Side-chain swaps in a minibinder against Rpo11

The target was DNA-directed RNA polymerase subunit Rpo11, from Nitrososphaerota.

Target sequence: MNAQIIKSSTKETSISLKGSDIGTLYIVQHELLKDHQVDFAGVILRHPLTNEYWMRVNAKSSPIKEIVKATDSAIEFAGQMKQLIHSKFKGV

Starting binder sequence: SKTLKEARAEWKKNGEALVAALEANGDTDDDDEKVKKAKKKFNESLTVVMDFLEEEEEEEESS

A model of the two together, with the target as the first chain:
Amino acid sequence: MNAQIIKSSTKETSISLKGSDIGTLYIVQHELLKDHQVDFAGVILRHPLTNEYWMRVNAKSSPIKEIVKATDSAIEFAGQMKQLIHSKFKGV
Amino acid sequence: SKTLKEARAEWKKNGEALVAALEANGDTDDDDEKVKKAKKKFNESLTVVMDFLEEEEEEEESS
Repeated sequence: MNAQIIKSSTKETSISLKGSDIGTLYIVQHELLKDHQVDFAGVILRHPLTNEYWMRVNAKSSPIKEIVKATDSAIEFAGQMKQLIHSKFKGV
Repeated sequence: SKTLKEARAEWKKNGEALVAALEANGDTDDDDEKVKKAKKKFNESLTVVMDFLEEEEEEEESS
């Protein structure tokens, strides 16, 4: 996967994600929307043949900080879900 | 080569550096050398943490 900033300012950041799984991006979007500082979080399929997605984040304080926080939370969530599923299958 | 913990720490550090560079540059990211360097580091660490996140979602085996 390749991720890079398209545009960044104190109130808006857009990133391009090439070769990403859209499910992963929706998890990050979900975490972004939990924070009241985030005014907008959206994922757009930019190029369906190249699997390029754009994620746009608008925040009251800092979109960069919100992206970092949400991505970190998404990693924690994914790890917790993996442990939960693994735990339930051991009971069989 | 990096552990997930190290990757997350680097990711957070690079995010803070980018925010500081943007604020110092008057909220523009065009030509400033410090902003360009901070964006590059941010992009690299974002790619690493997103790769880890995708691996967490795709793992089918117990660790």

All structures and outcomes here came from computation, not from experiment.

The first variant made two swaps in the binder, L22H and N43L. L22 had grazed target S8 and I64, while N43 had rested against target Q4 and hydrogen-bonded to the backbone of target I5. In the model, the pair appeared to leave binding unaffected. H22 bonded to target S8 and L43 lay along target A3, Q4 and I5, but hydrogen bonds to that strand's backbone were lost, perhaps an even trade. The start remained the running best.

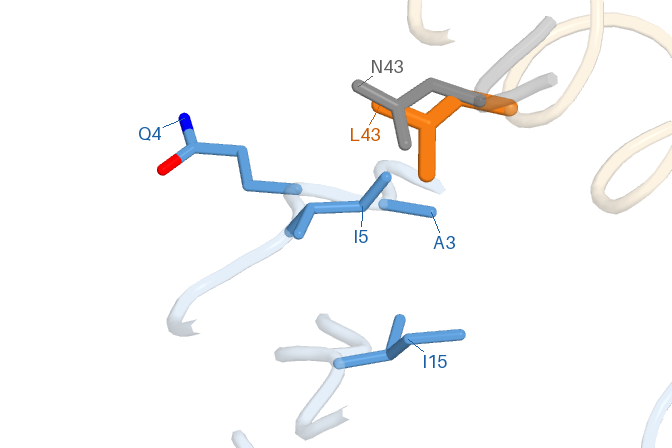
Binder swap N43L, with the old side chain in gray, the new one in orange, and target A3, Q4, I5 and I15 in blue. Each close-up shows one of several predicted models, with close polar atoms joined by dashes; only those that persist from model to model count as bonds in the text.

Next came E57L and E60A, in the binder's second helix. E57 had touched target T24 and I27, hydrogen-bonding to the former, and sat near the negatively charged target D21. E60 had no steady partner. The prediction was a better binder, and both swaps entered the running best. L57 packed against target T24, I27 and A78, and A60 met target K82. Relief of charge repulsion plausibly helped, though neither swap was tested alone.

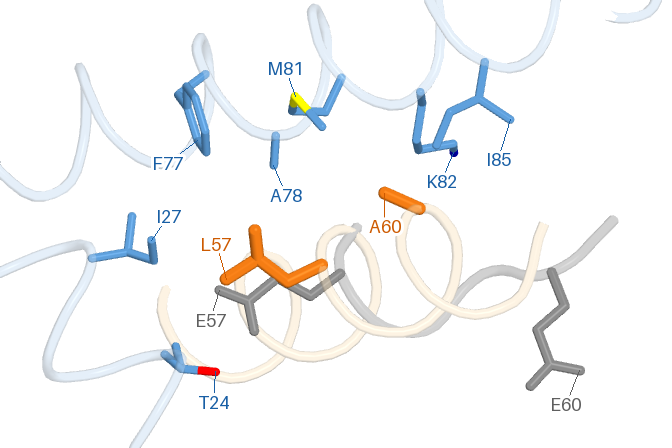
E57L and E60A beside target T24, I27, A78 and K82.

L18I and L46I reshaped a leucine in each helix. L18 had contacted target I64, and L46 target A3 and I15. This variant was predicted to bind far less strongly than the running best. I18 kept its contact, but I46 hardly reached the target. Isoleucine branches closer to the backbone than leucine, so shape may have mattered as much as hydrophobicity.

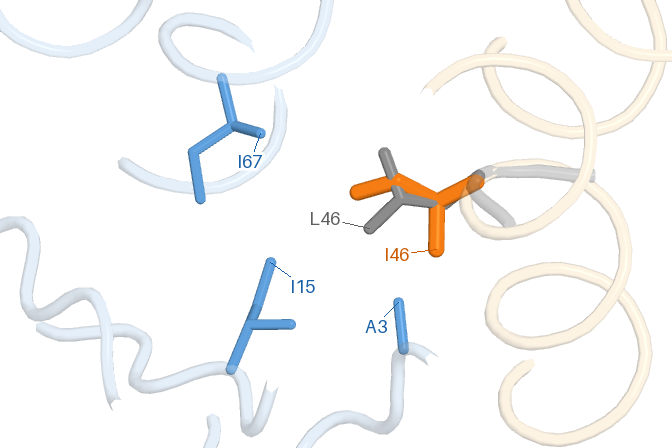
L46I with target A3, I15 and I67.

D29G and L57K followed. D29, in the binder's loop, had bonded to the backbone of target S8, and L57 had lain against target T24, I27 and A78. The swaps made no real difference to predicted binding. G29 lost hold of the target, while K57 still touched target T24 and I27 and formed a salt bridge with target D21. Lysine's long, positively tipped chain seemed a workable substitute for leucine.

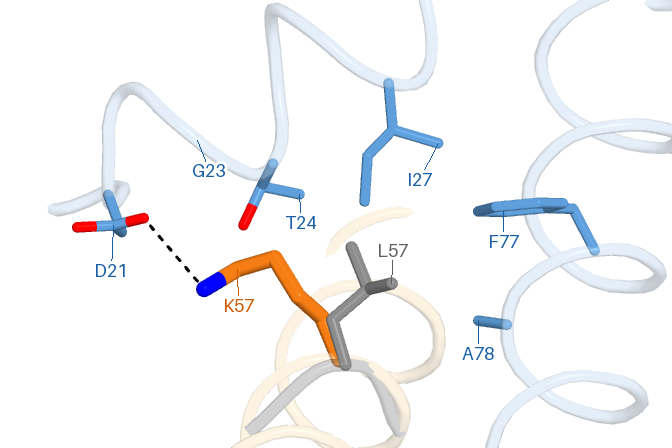
L57K among target D21, G23, T24 and I27.

Another variant combined L53S and E59F. L53 had nestled against target T24, A74 and I75, and E59 had formed a salt bridge with target K82. The computed verdict was a loss. S53 retained only target I75, while F59 spread over target M81, K82 and I85. New packing near the helix end apparently could not repay the lost leucine contacts and salt bridge.

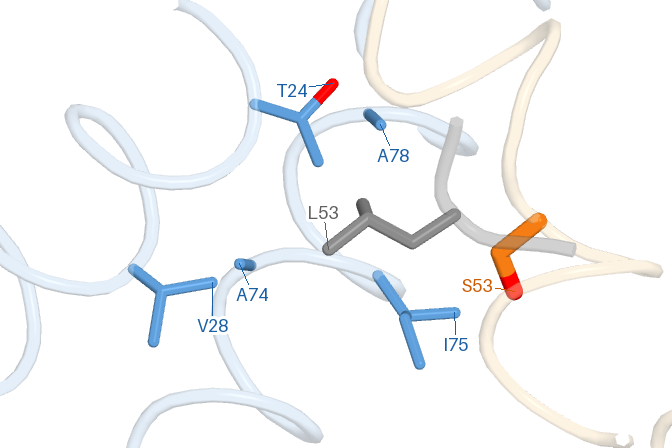
L53S facing target T24, A74 and I75.

D27G and E56M removed two acidic side chains. D27 had hydrogen-bonded to target T10, and E56 had paired with target K82. As modeled, they appeared to enhance binding greatly, and both joined the running best. M56 settled against target I75 and A78, while binder G27 and D29 made backbone-to-backbone hydrogen bonds with target T10 and S8, respectively. Methionine likely suited that nonpolar surface, and glycine's flexibility may have helped the loop fit.

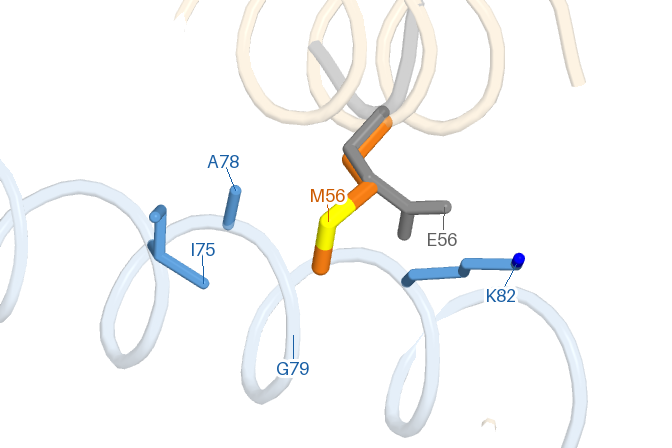
E56M alongside target I75, A78, G79 and K82.

L22R and L53K put positive charges in place of leucines. L22 had by now been touching target S8, and L53 target T24, A74 and I75. The result was expected to be a much worse binder. R22 bonded to the backbone of target S9, but the binder's loop lost its backbone pairing. K53 kept the leucine's neighbors and bonded to the backbone of target T24, probably too little compensation for placing a charge in largely nonpolar surroundings.

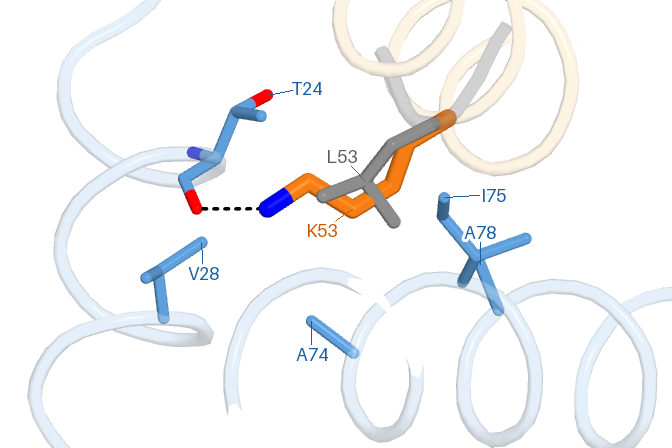
L53K with target T24, V28, A74 and I75.

G15N and L18S both fell in the first helix, where G15 had only brushed target I64 and L18 had packed against it. Modeled binding was far weaker than for the running best. N15 reached target V68, but S18 made no lasting contact. Losing the leucine's hydrophobic cover was one likely cost, and fitting a larger residue at position 15 may have been another.

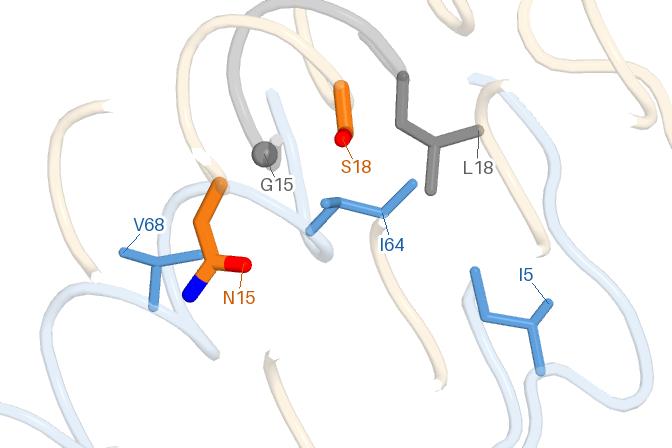
G15N and L18S near target I5, I64 and V68.

The next pair was D29L and K39F. D29 had touched target K7 and S8 and bonded to the latter's backbone, and K39 had leaned on target I5. These swaps made predicted binding much worse. Both new residues kept those neighbors, but the hydrogen bonds at position 29 disappeared. Since glycine had been tolerated there earlier, added bulk at either site may have mattered more than the missing bonds.

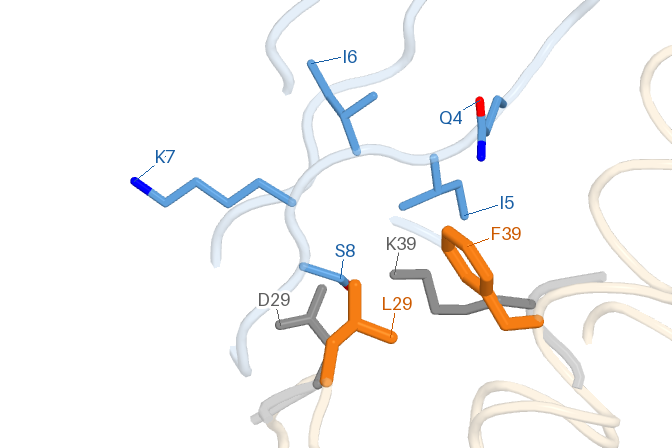
D29L and K39F along target Q4 through S8.

D51Q came with L57E, a return to the starting glutamate. D51 had bonded to the backbone of target M1, and L57 had contacted target T24, I27, F77 and A78. The calculation returned a loss. Q51 simply rested on target M1, while E57 regained its bond to target T24 and its closeness to target D21. This supported the idea that a negative charge was unwelcome at position 57.

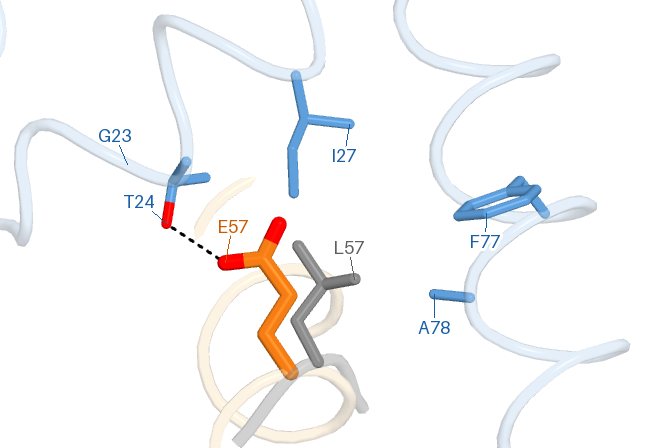
L57E beside target T24, I27, F77 and A78.

W11N and L53F removed an aromatic side chain from one helix and added one to the other. W11 had covered target I67 and V68, and L53 target T24, A74 and I75. Modeled together, they appeared to enhance binding, and both were carried into the running best. N11 scarcely met the target, but F53 kept the leucine's contacts and added target I27, V28 and A78. The ring may have filled the space between the target's helices more fully, though its share of the gain was not isolated.

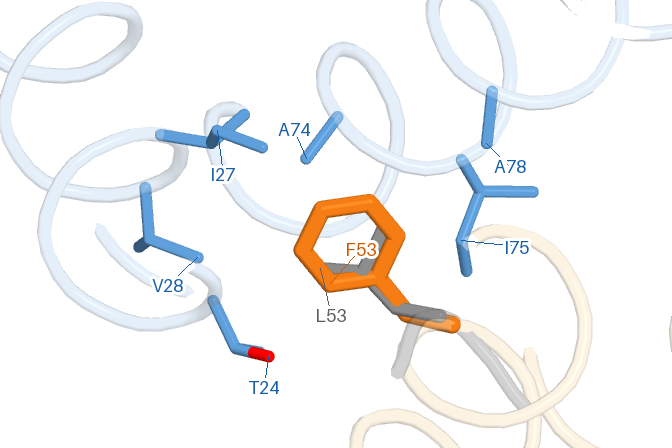
L53F among target T24, I27, V28, A74, I75 and A78.

L18R and S63R introduced two arginines. L18 had sat against target I64, and S63, at the binder's tip, had skimmed target I85. The prediction pointed to a worse binder. R18 touched target I5 and I64, R63 stayed peripheral, and binder D29 lost its backbone pairing with target S8. A charged group probably suited those two isoleucines poorly.

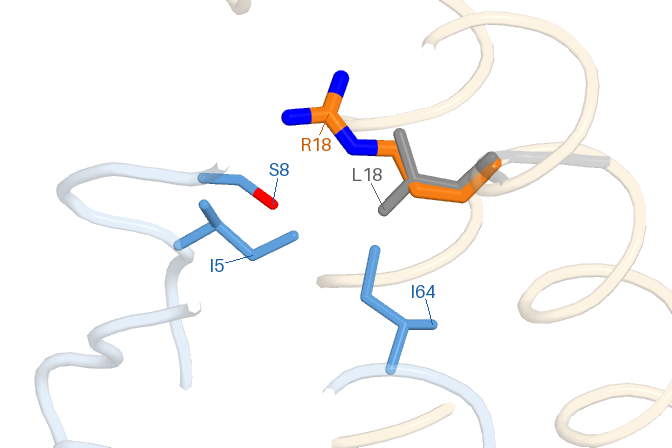
L18R with target I5, S8 and I64.

R8K was then paired with F42M. R8 had touched target D72 and I75 and formed salt bridges with target D72 and E76, while F42 had spanned target I5, I64 and V68. The variant was computed to bind about as strongly as the running best. K8 kept the packing without the bridges, and M42 held only target I5. The lost contacts did not explain the tie, unless they had contributed little.

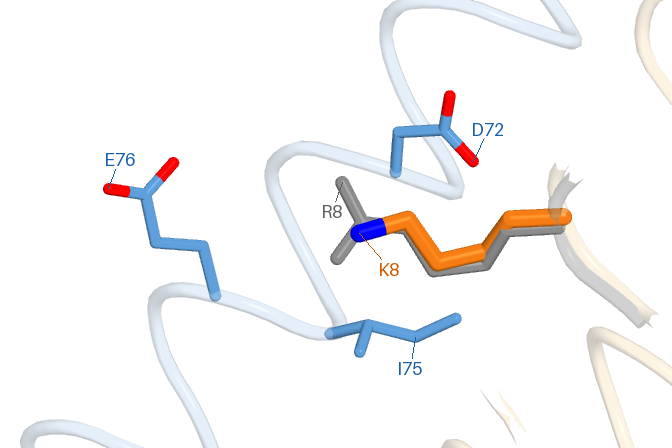
R8K opposite target D72, I75 and E76.

R8S and G27E changed that same salt-bridging arginine and the loop glycine, whose backbone had bonded to target T10. Together they made the design bind worse in the model. S8 of the binder hydrogen-bonded to target D72 but no longer reached target I75, and E27 only grazed target S9. Either the shorter chain at position 8 or a less accommodating loop could have been responsible.

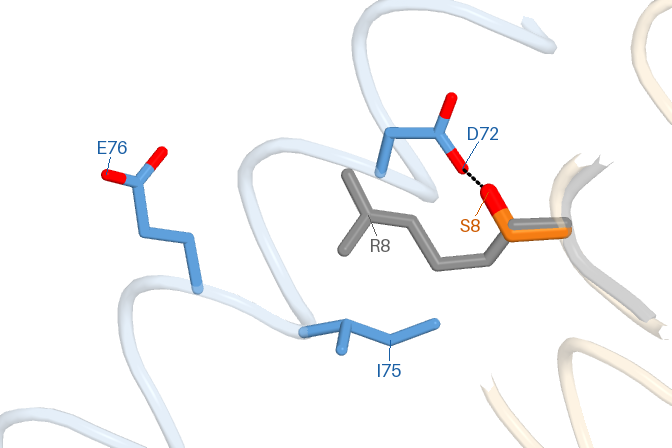
R8S with target D72, I75 and E76.

F42L and D51L placed two leucines in the second helix. F42 had contacted target I5, I64 and V68, and D51 had bonded to the backbone of target M1. The predicted effect was neutral. L42 kept only target I5, and L51 traded the hydrogen bond for packing against target M1. Neither the ring nor the aspartate seemed essential.

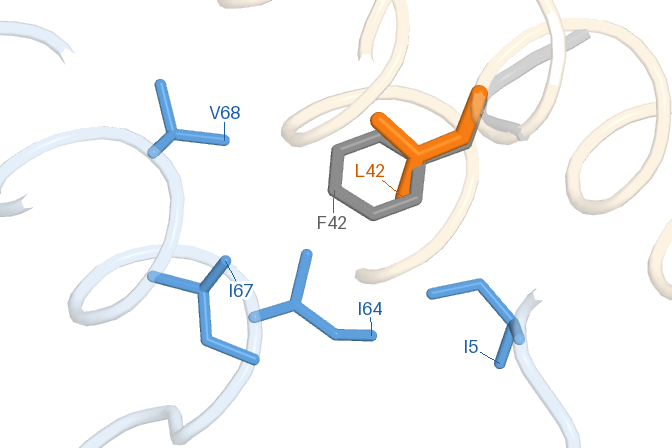
F42L near target I5, I64, I67 and V68.

R8M and T28K came next. R8 had bridged to target D72 and E76, while T28 had made only glancing contact with target S8. Modeling suggested that binding was essentially unaffected. M8 lay against target D72 and I75, and K28 found no stable partner. An uncharged chain sufficed at position 8, hinting that reach counted for more than charge.

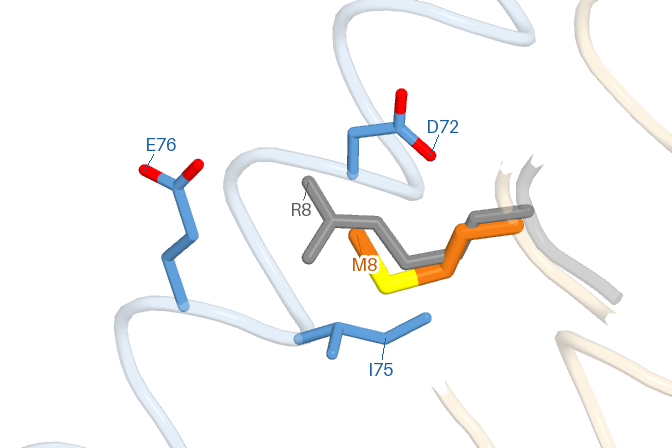
R8M beside target D72, I75 and E76.

T28G was combined with F53L, which restored the earlier leucine. T28 had brushed target S8, and F53 had contacted target T24, I27, V28, A74, I75 and A78. By prediction, this was probably a neutral change. G28 stayed at the margin, and L53 drew back to target T24, A74 and I75. The smaller footprint left the tie unexplained and cautioned against crediting phenylalanine alone for the earlier gain.

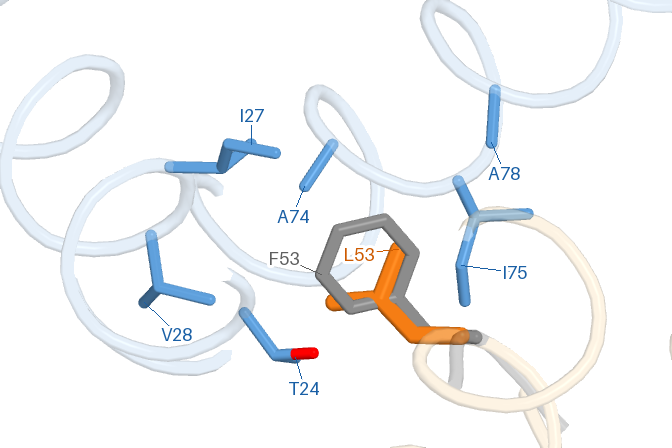
F53L among target T24, I27, V28, A74, I75 and A78.

R8K returned, this time with T47S. R8 had paired with target D72 and E76, and T47 had touched target M1 and bonded to the backbone of target A3. Expected binding was about as strong as for the running best. K8 again packed without salt bridges, and S47 preserved the backbone bond, presumably because serine retained a hydroxyl group.

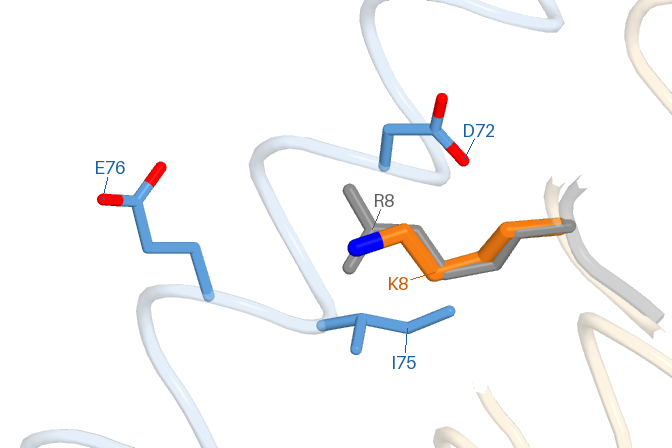
R8K with target D72, I75 and E76.

F53Y and E54P altered adjacent residues. F53 had lain between the helices bearing target V28 and I75, while E54 had touched target M1 and hydrogen-bonded to target T24 and the backbone of target D21. The swaps made computed binding far worse. Y53 kept the ring's contacts except target V28, and P54 had no steady ones. Proline likely disturbed the helix, though tyrosine's added hydroxyl may also have fitted poorly.

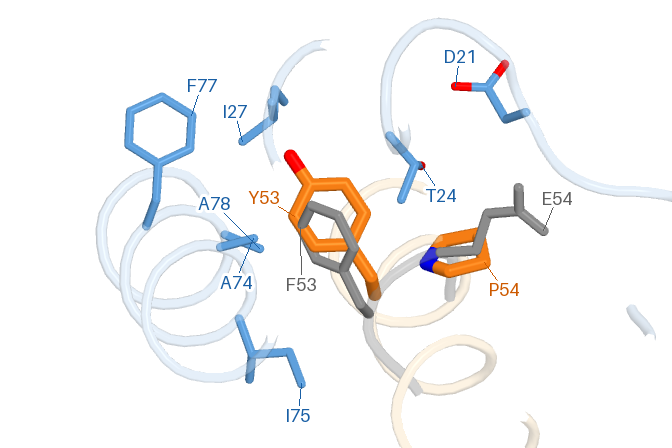
F53Y and E54P near target D21, T24, I27, A74, I75 and A78.

The best design overall carried W11N, D27G, L53F, E56M, E57L and E60A, and was predicted to bind far better than the start.

Final binder sequence: SKTLKEARAENKKNGEALVAALEANGGTDDDDEKVKKAKKKFNESLTVVMDFFEEMLEEAESS

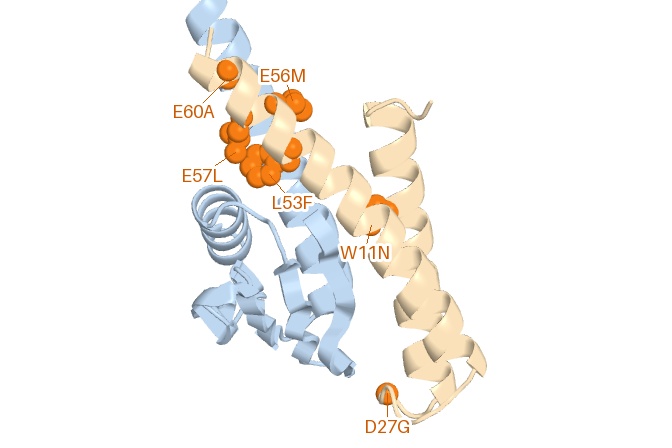
The whole final complex, with the target in pale blue, the binder in pale orange, and side chains that differ from the start as orange spheres.

Because swaps came in pairs, lessons about single positions remained inferences. Above all, the predictions favored a nonpolar face on the binder's second helix, set against target T24, I27, A74, I75 and A78. That meant phenylalanine or leucine at binder position 53, methionine at 56, and leucine at 57, where lysine was also tolerated. They also favored keeping binder L18 against target I64, binder L46 against target A3 and I15, and a loop with G27 and D29 lying along target S8 to T10. Binder position 8 accepted arginine, lysine or methionine, all long enough to reach target I75, while 42 accepted several sizable hydrophobic residues and 47 either threonine or serine.

The predictions disfavored variants with serine or lysine at binder position 53, glutamate at 57 near target D21, proline at 54, or any tested replacement for L18 or L46. Glutamate at 27 and the combination of leucine at 29 with phenylalanine at 39 also belonged among the changes to avoid.